# Side-chain changes in a minibinder designed against the oxidoreductase YfcG

The chosen site on the bacterial disulfide-bond oxidoreductase YfcG posed a problem of mixed chemistry. Leucine, methionine and aromatic side chains shared the surface with glutamine, charged residues and exposed backbone groups, so a binder had to cover nonpolar surface while accommodating polar atoms that would otherwise face water. A 64-residue minibinder was varied against this site. All structures and binding outcomes described here were computational predictions, and none was measured.

Target sequence: MMKLYFDPQSRSQVAKWMLDEAGVDYEIVPTLIREKAHKKPDYLKINPAGKLPALVDGRTRVFENAAICMYVAEKFPQARLAPSVGSPDRGRYLSLMVYSTAQLEPSMGDSLLGLHSNNSARGWTHFEQAKDAVERELGYGPYLFGAQFTAADVMIGSMFIWHRAFGGRSNRPKIDAYIDRLQARPKGMKFG

Starting binder sequence: MIFDLMDRVIERFENSDDPDDPVLNKALARLLRRVRRNLKALGDDKKAAVVFRAVLNWFDIDAD

Structure prediction before any mutation:
Amino acid sequence: MMKLYFDPQSRSQVAKWMLDEAGVDYEIVPTLIREKAHKKPDYLKINPAGKLPALVDGRTRVFENAAICMYVAEKFPQARLAPSVGSPDRGRYLSLMVYSTAQLEPSMGDSLLGLHSNNSARGWTHFEQAKDAVERELGYGPYLFGAQFTAADVMIGSMFIWHRAFGGRSNRPKIDAYIDRLQARPKGMKFG
Amino acid sequence: MIFDLMDRVIERFENSDDPDDPVLNKALARLLRRVRRNLKALGDDKKAAVVFRAVLNWFDIDAD
């Protein structure tokens, strides 16, 4: 039984969303941030960054949301949540999985905080450019890979879902419609 | 009660009681004020508590 270390009011909702979309059995291990459970020695043996989420699958430990999503998609290929390894779409899928954590999330954080900095010097883009890139990759949709919902939608979409929840405005009707489609999914990420 | 907690956290960052980065502290205070305004307008204190806790956890803010 896969175990998800989880606090419902944290980034670990992203990994839960991926597992729910995959339609697989897993156990929730409550790991409440307000109780500092994510900083206790037993948890740090699972995720040395002391952050949520983490996934344990037998002897396998996976941390980082993007890694967990890719692990789940590969373990359950029948869920069709990723382009296959040999697919022409696989490269763009890998790029979007990394883009979510390396470009979109840090630029979103800057935007939420109103920080105006030299993003080139720090190795990530400006949030306006990140939104432009996501809109281009989305095309006509409905998802980043057309009709096929994938882990890339979980990673990219969850950043915009969090942005909206924190009072951010995308100012992009195309992104807003995408967020609405993602939240309308039966398994879509929910708060509360 | 949740808005009282929000106000205490905002005041902590405005007064620069957190020692690490005054530019970041002011930015966090501005964000938290915007979040507070939006959650107050929502009119649902239970949901406001959930979202505010998620904001704290996202930015690694210790409210204690």
């Amino acid at each position: 039984m896969m175990k998800l270390y989880f606090d419902p009011q944290s980034r670990s909702q992203v990994a839960k969303w991926m597992l729910d979309e995959a339609g697989v059995d897993y156990e929730i291990v409550p790991t409440l941030i307000r109780e500092k459970a994510h900083k206790k020695p037993d948890y740090l043996k699972i995720n040395p960054a002391g952050k949520l989420p983490a996934l344990v699958d037998g002897r396998t430990r996976v941390f980082e949301n993007a890694a967990i999503c890719m692990y789940v998609a590969e373990k359950f290929p029948q869920a069709r949540l990723a382009p296959s390894v040999g697919s022409p779409d696989r490269g763009r899928y890998l790029s979007l999985m990394v883009y979510s954590t390396a470009q979109l999330e840090p630029s979103m954080g800057d935007s939420l905080l109103g920080l105006h900095s030299n993003n080139s010097a720090r190795g990530w883009t400006h949030f306006e450019q990140a939104k432009d890139a996501v809109e281009r990759e989305l095309g006509y949709g409905p998802y980043l890979f057309g009709a096929q919902f994938t882990a890339a939608d979980v990673m990219i979409g969850s950043m915009f879902i969090w942005h909206r929840a924190f009072g951010g405005r995308s100012n992009r009707p195309k992104i807003d419609a995408y967020i609405d489609r993602l939240q309308a999914r039966p398994k879509g990420m929910k708060f509360g | 009660m949740i808005f009282d907690l929000m106000d205490r956290v905002i005041e902590r960052f405005e007064n620069s009681d957190d020692p690490d980065d005054p530019v970041l502290n002011k930015a966090l205070a501005r964000l938290l004020r915007r979040v507070r305004r939006n959650l107050k307008a929502l009119g649902d204190d239970k949901k406001a508590a959930v979202v505010f806790r998620a904001v704290l956890n996202w930015f690694d803010i210790d409210a204690d």

In the starting model, binder helix 2 placed Ala27, Leu28 and Leu31 against a patch formed by target Leu112, Leu113 and Leu115. On binder helix 3, Phe59 joined this patch, Val50, Arg53, Ala54 and Asn57 gathered around target Gln9, and Trp58 lay among target Arg11, Glu105, Met108, Met159, Trp162 and Phe166. Each mutant was built from, and compared with, the best design so far, termed the working design.

## Arg34Ile, Phe59Val and Asp64Asn

The mutant carrying Arg34Ile, Phe59Val and Asp64Asn showed a large loss in predicted affinity and was discarded. Binder Arg34 had hydrogen-bonded to the backbone of target Leu112, binder Phe59 had rested against target Leu113, and Asp64, in the binder's tail, had only grazed the target's own Arg34. The mutant could not be placed reliably on the target. Losing the hydrogen bond or the aromatic ring may have been responsible, but the changes were not separated.

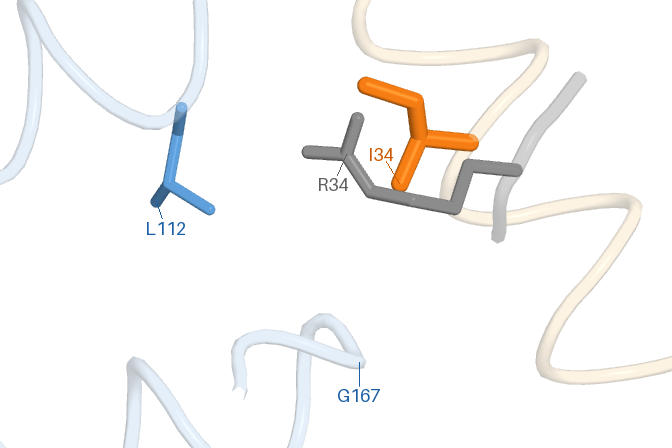
Binder Arg34Ile is shown with the old side chain in gray, the new one in orange, and target Leu112 and Gly167 in blue. Only one of the repeated predictions is pictured each time, with dashes for its possible hydrogen bonds; a bond that most other predictions lack is treated as absent in the text.

## Leu24Ile, Leu28Val and Phe59Asp

When Leu24Ile, Leu28Val and Phe59Asp were introduced, the modelled complex was far weaker, and the starting design was retained. All three original binder residues had met target Leu113, Leu24 only marginally, and no dependable binding geometry emerged afterwards. The helix 2 changes were conservative, so the likeliest cause was the carboxylate at position 59, which would be costly to bury against leucine.

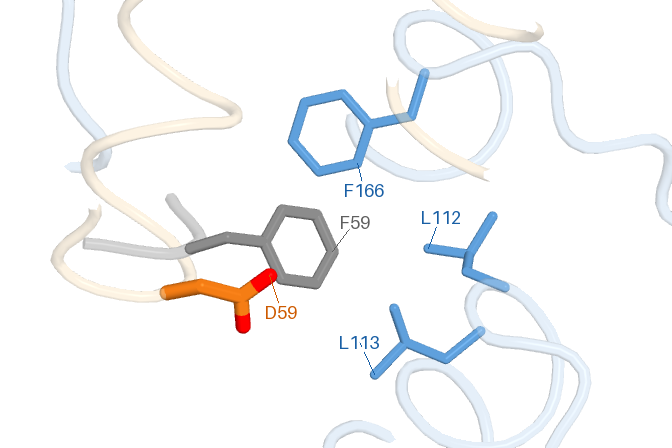
Binder Phe59Asp is shown with target Leu112, Leu113 and Phe166.

## Val50Asp

Val50Asp was a probable improvement in computed binding and entered the working design. On binder helix 3, valine had packed against target Gln9, whereas aspartate only brushed target Gln9 and Phe191. Binder Ala54 also exchanged its contact with target Trp162 for one with target Phe191. A polar residue may have suited the neighbouring glutamine better, although these light contacts did not clearly explain the gain.

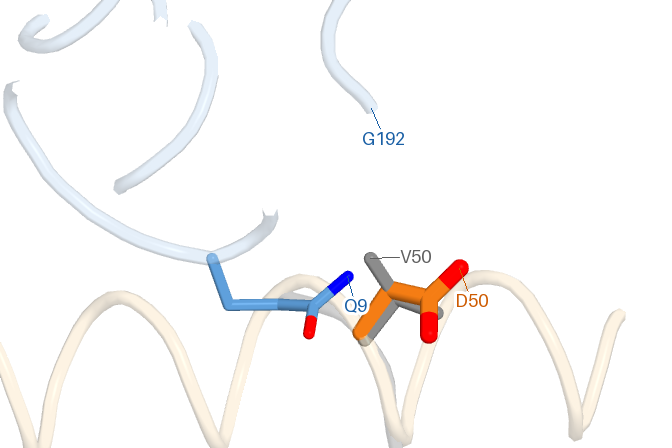
Binder Val50Asp is shown with target Gln9 and Gly192.

## Arg30Ile, Val35Ile and Asp60Pro

In a word, the prediction for Arg30Ile, Val35Ile and Asp60Pro was worse, and none was kept. Binder position 30 lost its faint contact with target Leu113 and Gly114, loop position 60 lost its equally faint contact with target His38, and position 35 stayed at the fringe of target Phe166. Binder Arg53 also ceased to pack against target Arg34. Such peripheral changes may have acted indirectly, for example through the backbone restriction imposed by proline.

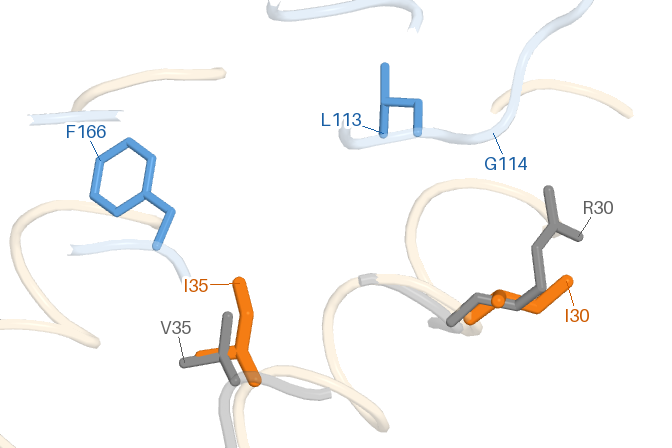
Binder Val35Ile and Arg30Ile are shown with target Leu113, Gly114 and Phe166.

## Ala54Lys

Binding was evaluated for Ala54Lys, which was predicted to hurt it, so alanine stayed. This helix 3 alanine had contacted target Gln9, Phe166 and Phe191, and lysine exchanged target Phe166 for Trp162. Binder Asp50 gained a hydrogen bond to target Gln9, but this did not compensate. The loss plausibly reflected the cost of stripping water from a charged amine among nonpolar side chains.

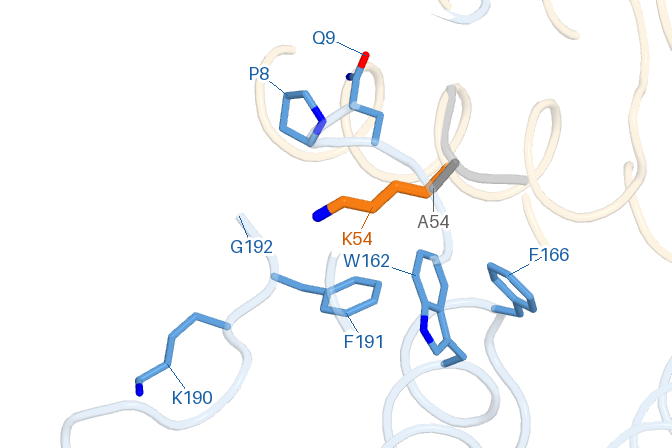
Binder Ala54Lys is shown with target residues including Gln9, Trp162, Phe166 and Phe191.

## Leu31Met

The Leu31Met mutant was about equal to the working design in predicted binding and was not adopted. Like leucine, methionine on binder helix 2 lay against target Leu112 and Leu113, while binder Asp50 picked up a contact with target Gly192. Either nonpolar side chain apparently covered the leucine patch adequately.

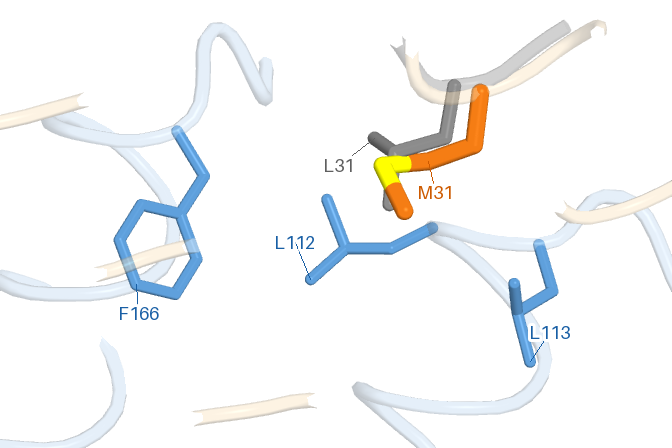
Binder Leu31Met is shown with target Leu112, Leu113 and Phe166.

## Val55Leu

Assessed against the target, Val55Leu gave essentially no change in computed affinity, and valine was retained. Both side chains reached from binder helix 3 to target Phe166, so the extra carbon found no new partner. A hydrogen bond from binder Asp50 to target Gln9 appeared without evident benefit.

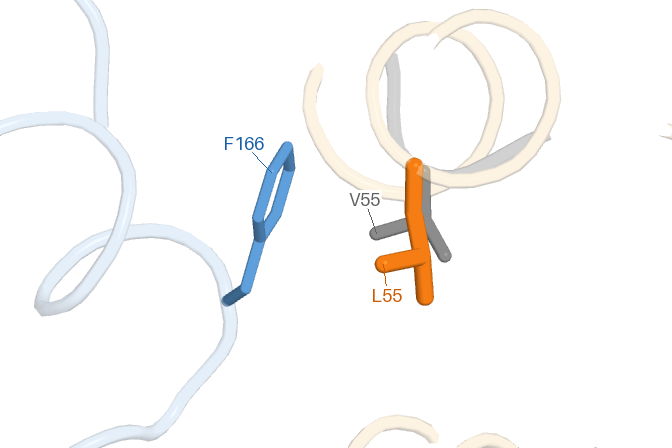
Binder Val55Leu is shown with target Phe166.

## Phe59Glu

When Phe59Glu was introduced, the predicted complex was far weaker, and the change was rejected. The binder's phenylalanine had packed against target Leu113, whereas the glutamate mutant had no credible docked arrangement. This single change sufficed to disrupt the modelled interface, probably by replacing a large nonpolar contact with a charge. It also strengthened the suspicion that position 59 had contributed to the losses in the valine and aspartate mutants.

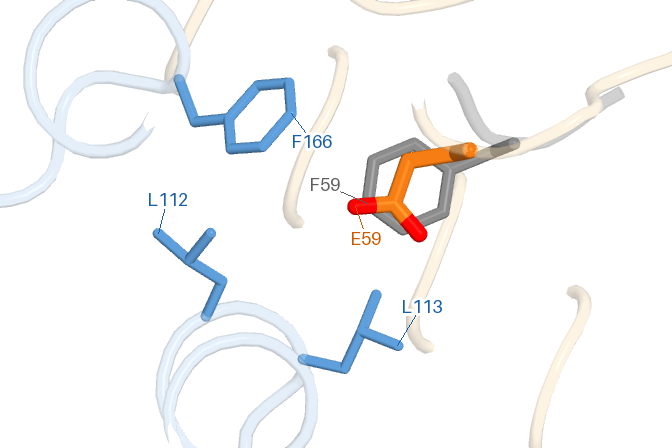
Binder Phe59Glu is shown with target Leu112, Leu113 and Phe166.

## Leu31Met, Asn38His and Arg53Tyr

Leu31Met, Asn38His and Arg53Tyr together were a probable improvement in modelled binding, and all were carried forward. On binder helix 2, Asn38 had scarcely reached target Gly167, whereas histidine packed against it and hydrogen-bonded to the backbone of target Ala165. Binder Tyr53 kept the contacts with target Gln9 and Arg34 while removing a positive charge from beside that arginine, and binder Asp50 gained a hydrogen bond to target Gln9.

Binder Met31 still met the same target leucines and had been neutral alone. The gain therefore probably arose from the new hydrogen bonding, relief of charge repulsion, or both.

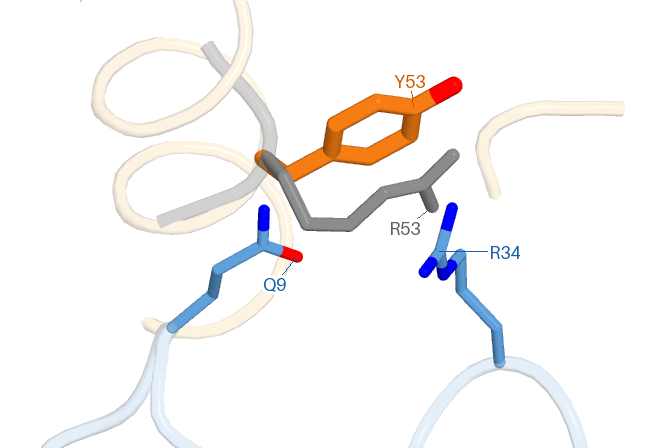
Binder Arg53Tyr is shown with target Gln9 and Arg34.

## Ala27Val, Leu39Phe and Tyr53Lys

Put briefly, the prediction for Ala27Val, Leu39Phe and Tyr53Lys was far worse, and the working design stood. Binder positions 27 and 39 kept their partners, but Lys53 lost target Arg34 and retained only target Gln9. The hydrogen bonds from binder His38 and Asp50 disappeared, as did the contact of binder Phe59 with target Leu112, although binder Val35 now packed against target Phe166. Renewed repulsion at position 53 was a plausible contributor, and the bulkier helix 2 residues may also have shifted the binder.

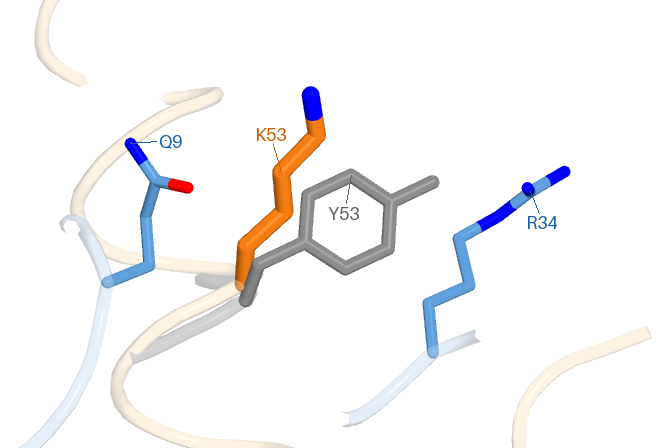
Binder Tyr53Lys is shown with target Gln9 and Arg34.

## Ala54Thr

Binding was computed for Ala54Thr, which neither helped nor hurt appreciably and was set aside. Threonine kept alanine's partners and added target Trp162, while binder Trp58 lost contact with target Met159. Position 54 thus seemed to accept a somewhat larger, uncharged side chain more readily than lysine.

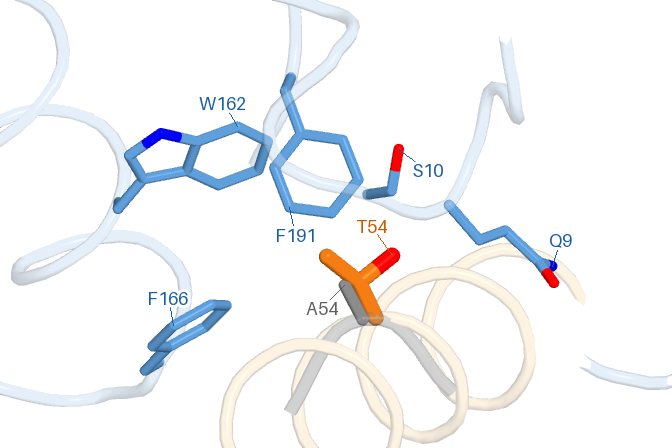
Binder Ala54Thr is shown with target Gln9, Ser10, Trp162, Phe166 and Phe191.

## Tyr53Phe, Trp58Phe and Asp62Pro

The mutant with Tyr53Phe, Trp58Phe and Asp62Pro was predicted to bind much like the working design, which was left unchanged. Binder Phe53 still met target Gln9 and Arg34, suggesting that the tyrosine hydroxyl was dispensable. Binder Phe58 lost target Met159 but kept tryptophan's other contacts, including the hydrogen bond from its backbone to target Arg11. Proline removed the salt bridge between binder Asp62 and target Lys36, which may have contributed little from a loop.

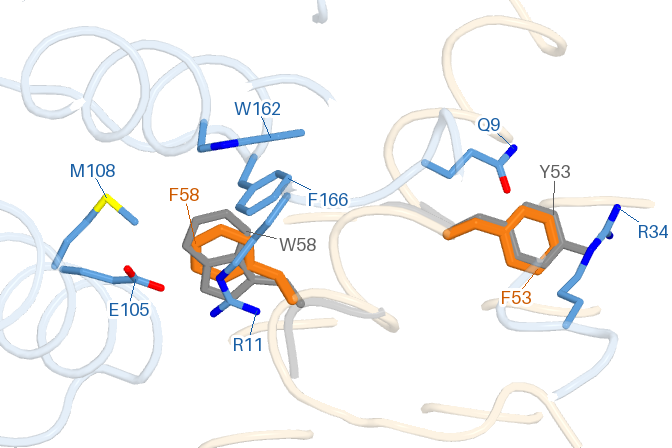
Binder Trp58Phe and Tyr53Phe are shown with target residues including Gln9, Arg11, Arg34, Trp162 and Phe166.

## Met31Phe, Trp58Phe and Asp62Pro

The combination of Met31Phe, Trp58Phe and Asp62Pro produced no clear change in predicted affinity and was not kept. Binder Phe31 remained on target Leu112 and Leu113. Binder Phe58 lacked tryptophan's contacts with target Glu105 and Met159, the loop salt bridge was again absent, and binder Phe59 gained target Phe166. Phenylalanine appeared tolerable at both 31 and 58, although offsetting effects could not be excluded.

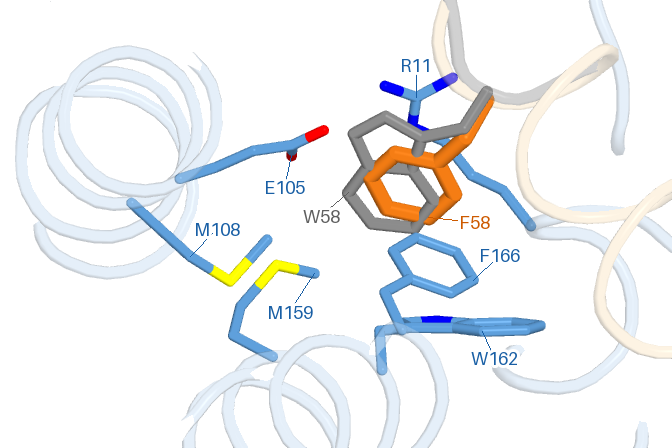
Binder Trp58Phe is shown with target Arg11, Glu105, Met108, Met159, Trp162 and Phe166.

## Arg30His, Lys47Phe and Asp50Asn

When Arg30His, Lys47Phe and Asp50Asn were introduced, the modelled complex was about as tight as before, and the changes were dropped. Binder His30 lost the hydrogen bond that arginine had by then formed to the backbone of target Leu113. Binder position 47 moved from target Gly192 to Phe191, binder Val51 gained target Ala165, and binder Ala54 traded target Phe191 for Trp162. Binder Asn50 preserved the hydrogen bond to target Gln9, suggesting that polarity mattered more there than negative charge.

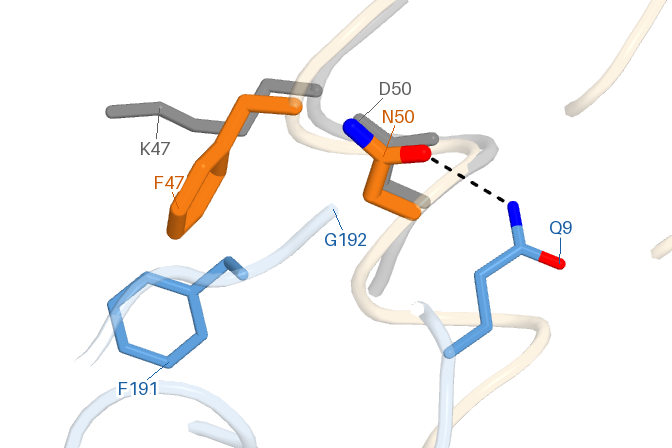
Binder Asp50Asn and Lys47Phe are shown with target Gln9, Phe191 and Gly192.

## Arg30Leu, Arg34His and Phe59Leu

Arg30Leu, Arg34His and Phe59Leu amounted to a probable impairment of computed binding and were rejected. The binder arginines had hydrogen-bonded to the backbone of target Leu113 and Leu112, respectively, and binder Phe59 had packed against both residues. Neither new leucine held a persistent contact, and binder His34 bonded to the backbone of target Gly167 instead. Binder Ala27 also lost target Leu115, and binder Ala54 lost target Phe166. A looser hold on the leucine patch probably explained the result, with leucine perhaps too short at position 59.

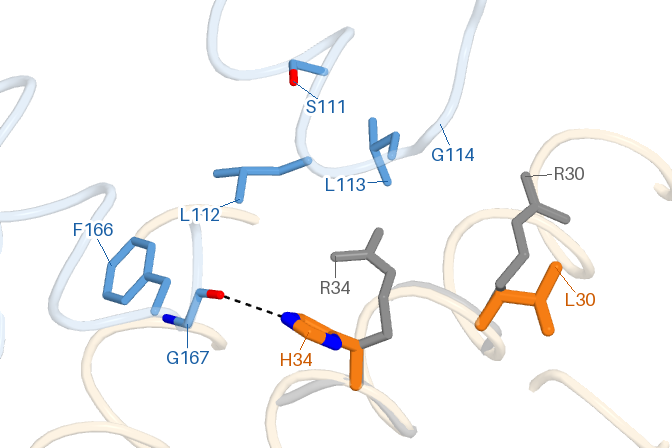
Binder Arg34His and Arg30Leu are shown with target residues including Leu112, Leu113 and Gly167.

## Leu28Lys, Val51Ile and Ala54His

In a word, the prediction for Leu28Lys, Val51Ile and Ala54His was better, and this mutant became the working design. Binder Ile51 extended valine's contact with target Phe166 to target Ala165 and Phe191. Binder His54 kept alanine's partners and added a hydrogen bond to target Trp162, whereas binder Lys28 only skimmed target Leu113, where leucine had packed. Elsewhere, binder His38 gained packing with target Phe166 and a hydrogen bond to the backbone of target Gly167, and binder Lys47 reached target Phe191.

Fuller coverage of the target's aromatic cluster was a reasonable explanation, since histidine, unlike lysine, can offer a hydrogen bond while remaining uncharged. No individual change could be credited, however.

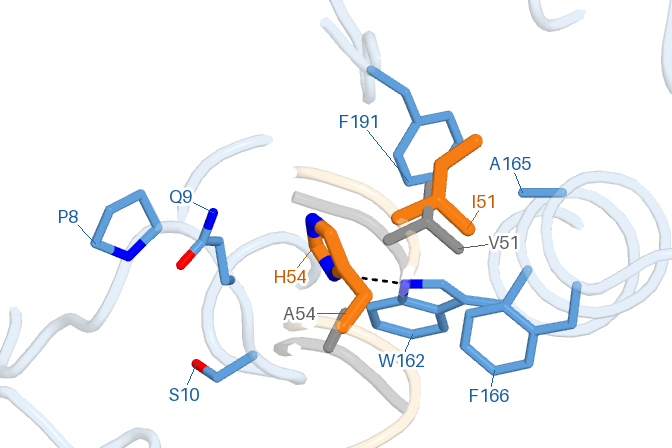
Binder Ala54His and Val51Ile are shown with target residues including Gln9, Trp162, Ala165, Phe166 and Phe191.

## The resulting design and the preferences of the site

The best design overall combined Leu28Lys, Leu31Met, Asn38His, Val50Asp, Val51Ile, Arg53Tyr and Ala54His. It was predicted to bind far better than the starting design, and its interface was modelled with confidence.

Final binder sequence: MIFDLMDRVIERFENSDDPDDPVLNKAKARMLRRVRRHLKALGDDKKAADIFYHVLNWFDIDAD

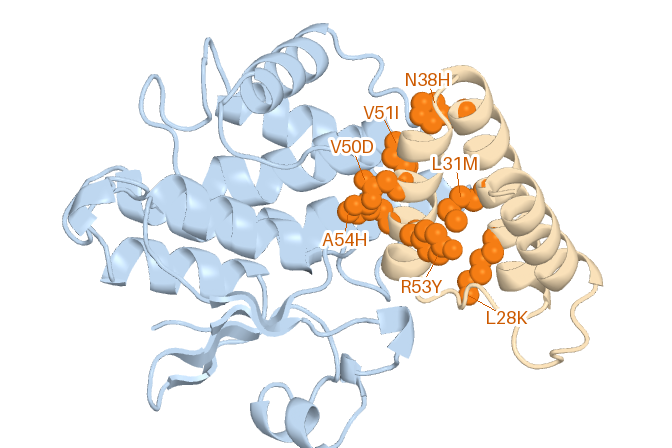
The whole final complex is shown with the target in pale blue, the binder in pale orange, and side chains that differ from the start as orange spheres.

The predictions favored a nonpolar centre on the binder, with Phe59 and a sizeable hydrophobic residue at 31 against the target's leucine patch, tryptophan or phenylalanine at 58, and aliphatic residues at 51 and 55 against target Phe166. Around this centre, they favored a small polar residue at 50 near target Gln9 and an uncharged aromatic ring at 53 beside target Arg34. The best binder also used Arg30, Arg34 and His38 to hydrogen-bond to the target backbone and His54 to bond to target Trp162, although support for these came from combined changes.

The clearest thing to avoid was an acidic residue at binder position 59, and every mutant that replaced this phenylalanine fared worse in the models. The predictions also disfavored lysine at 54 and, less certainly, positive charge at 53 or removal of the binder's Arg34.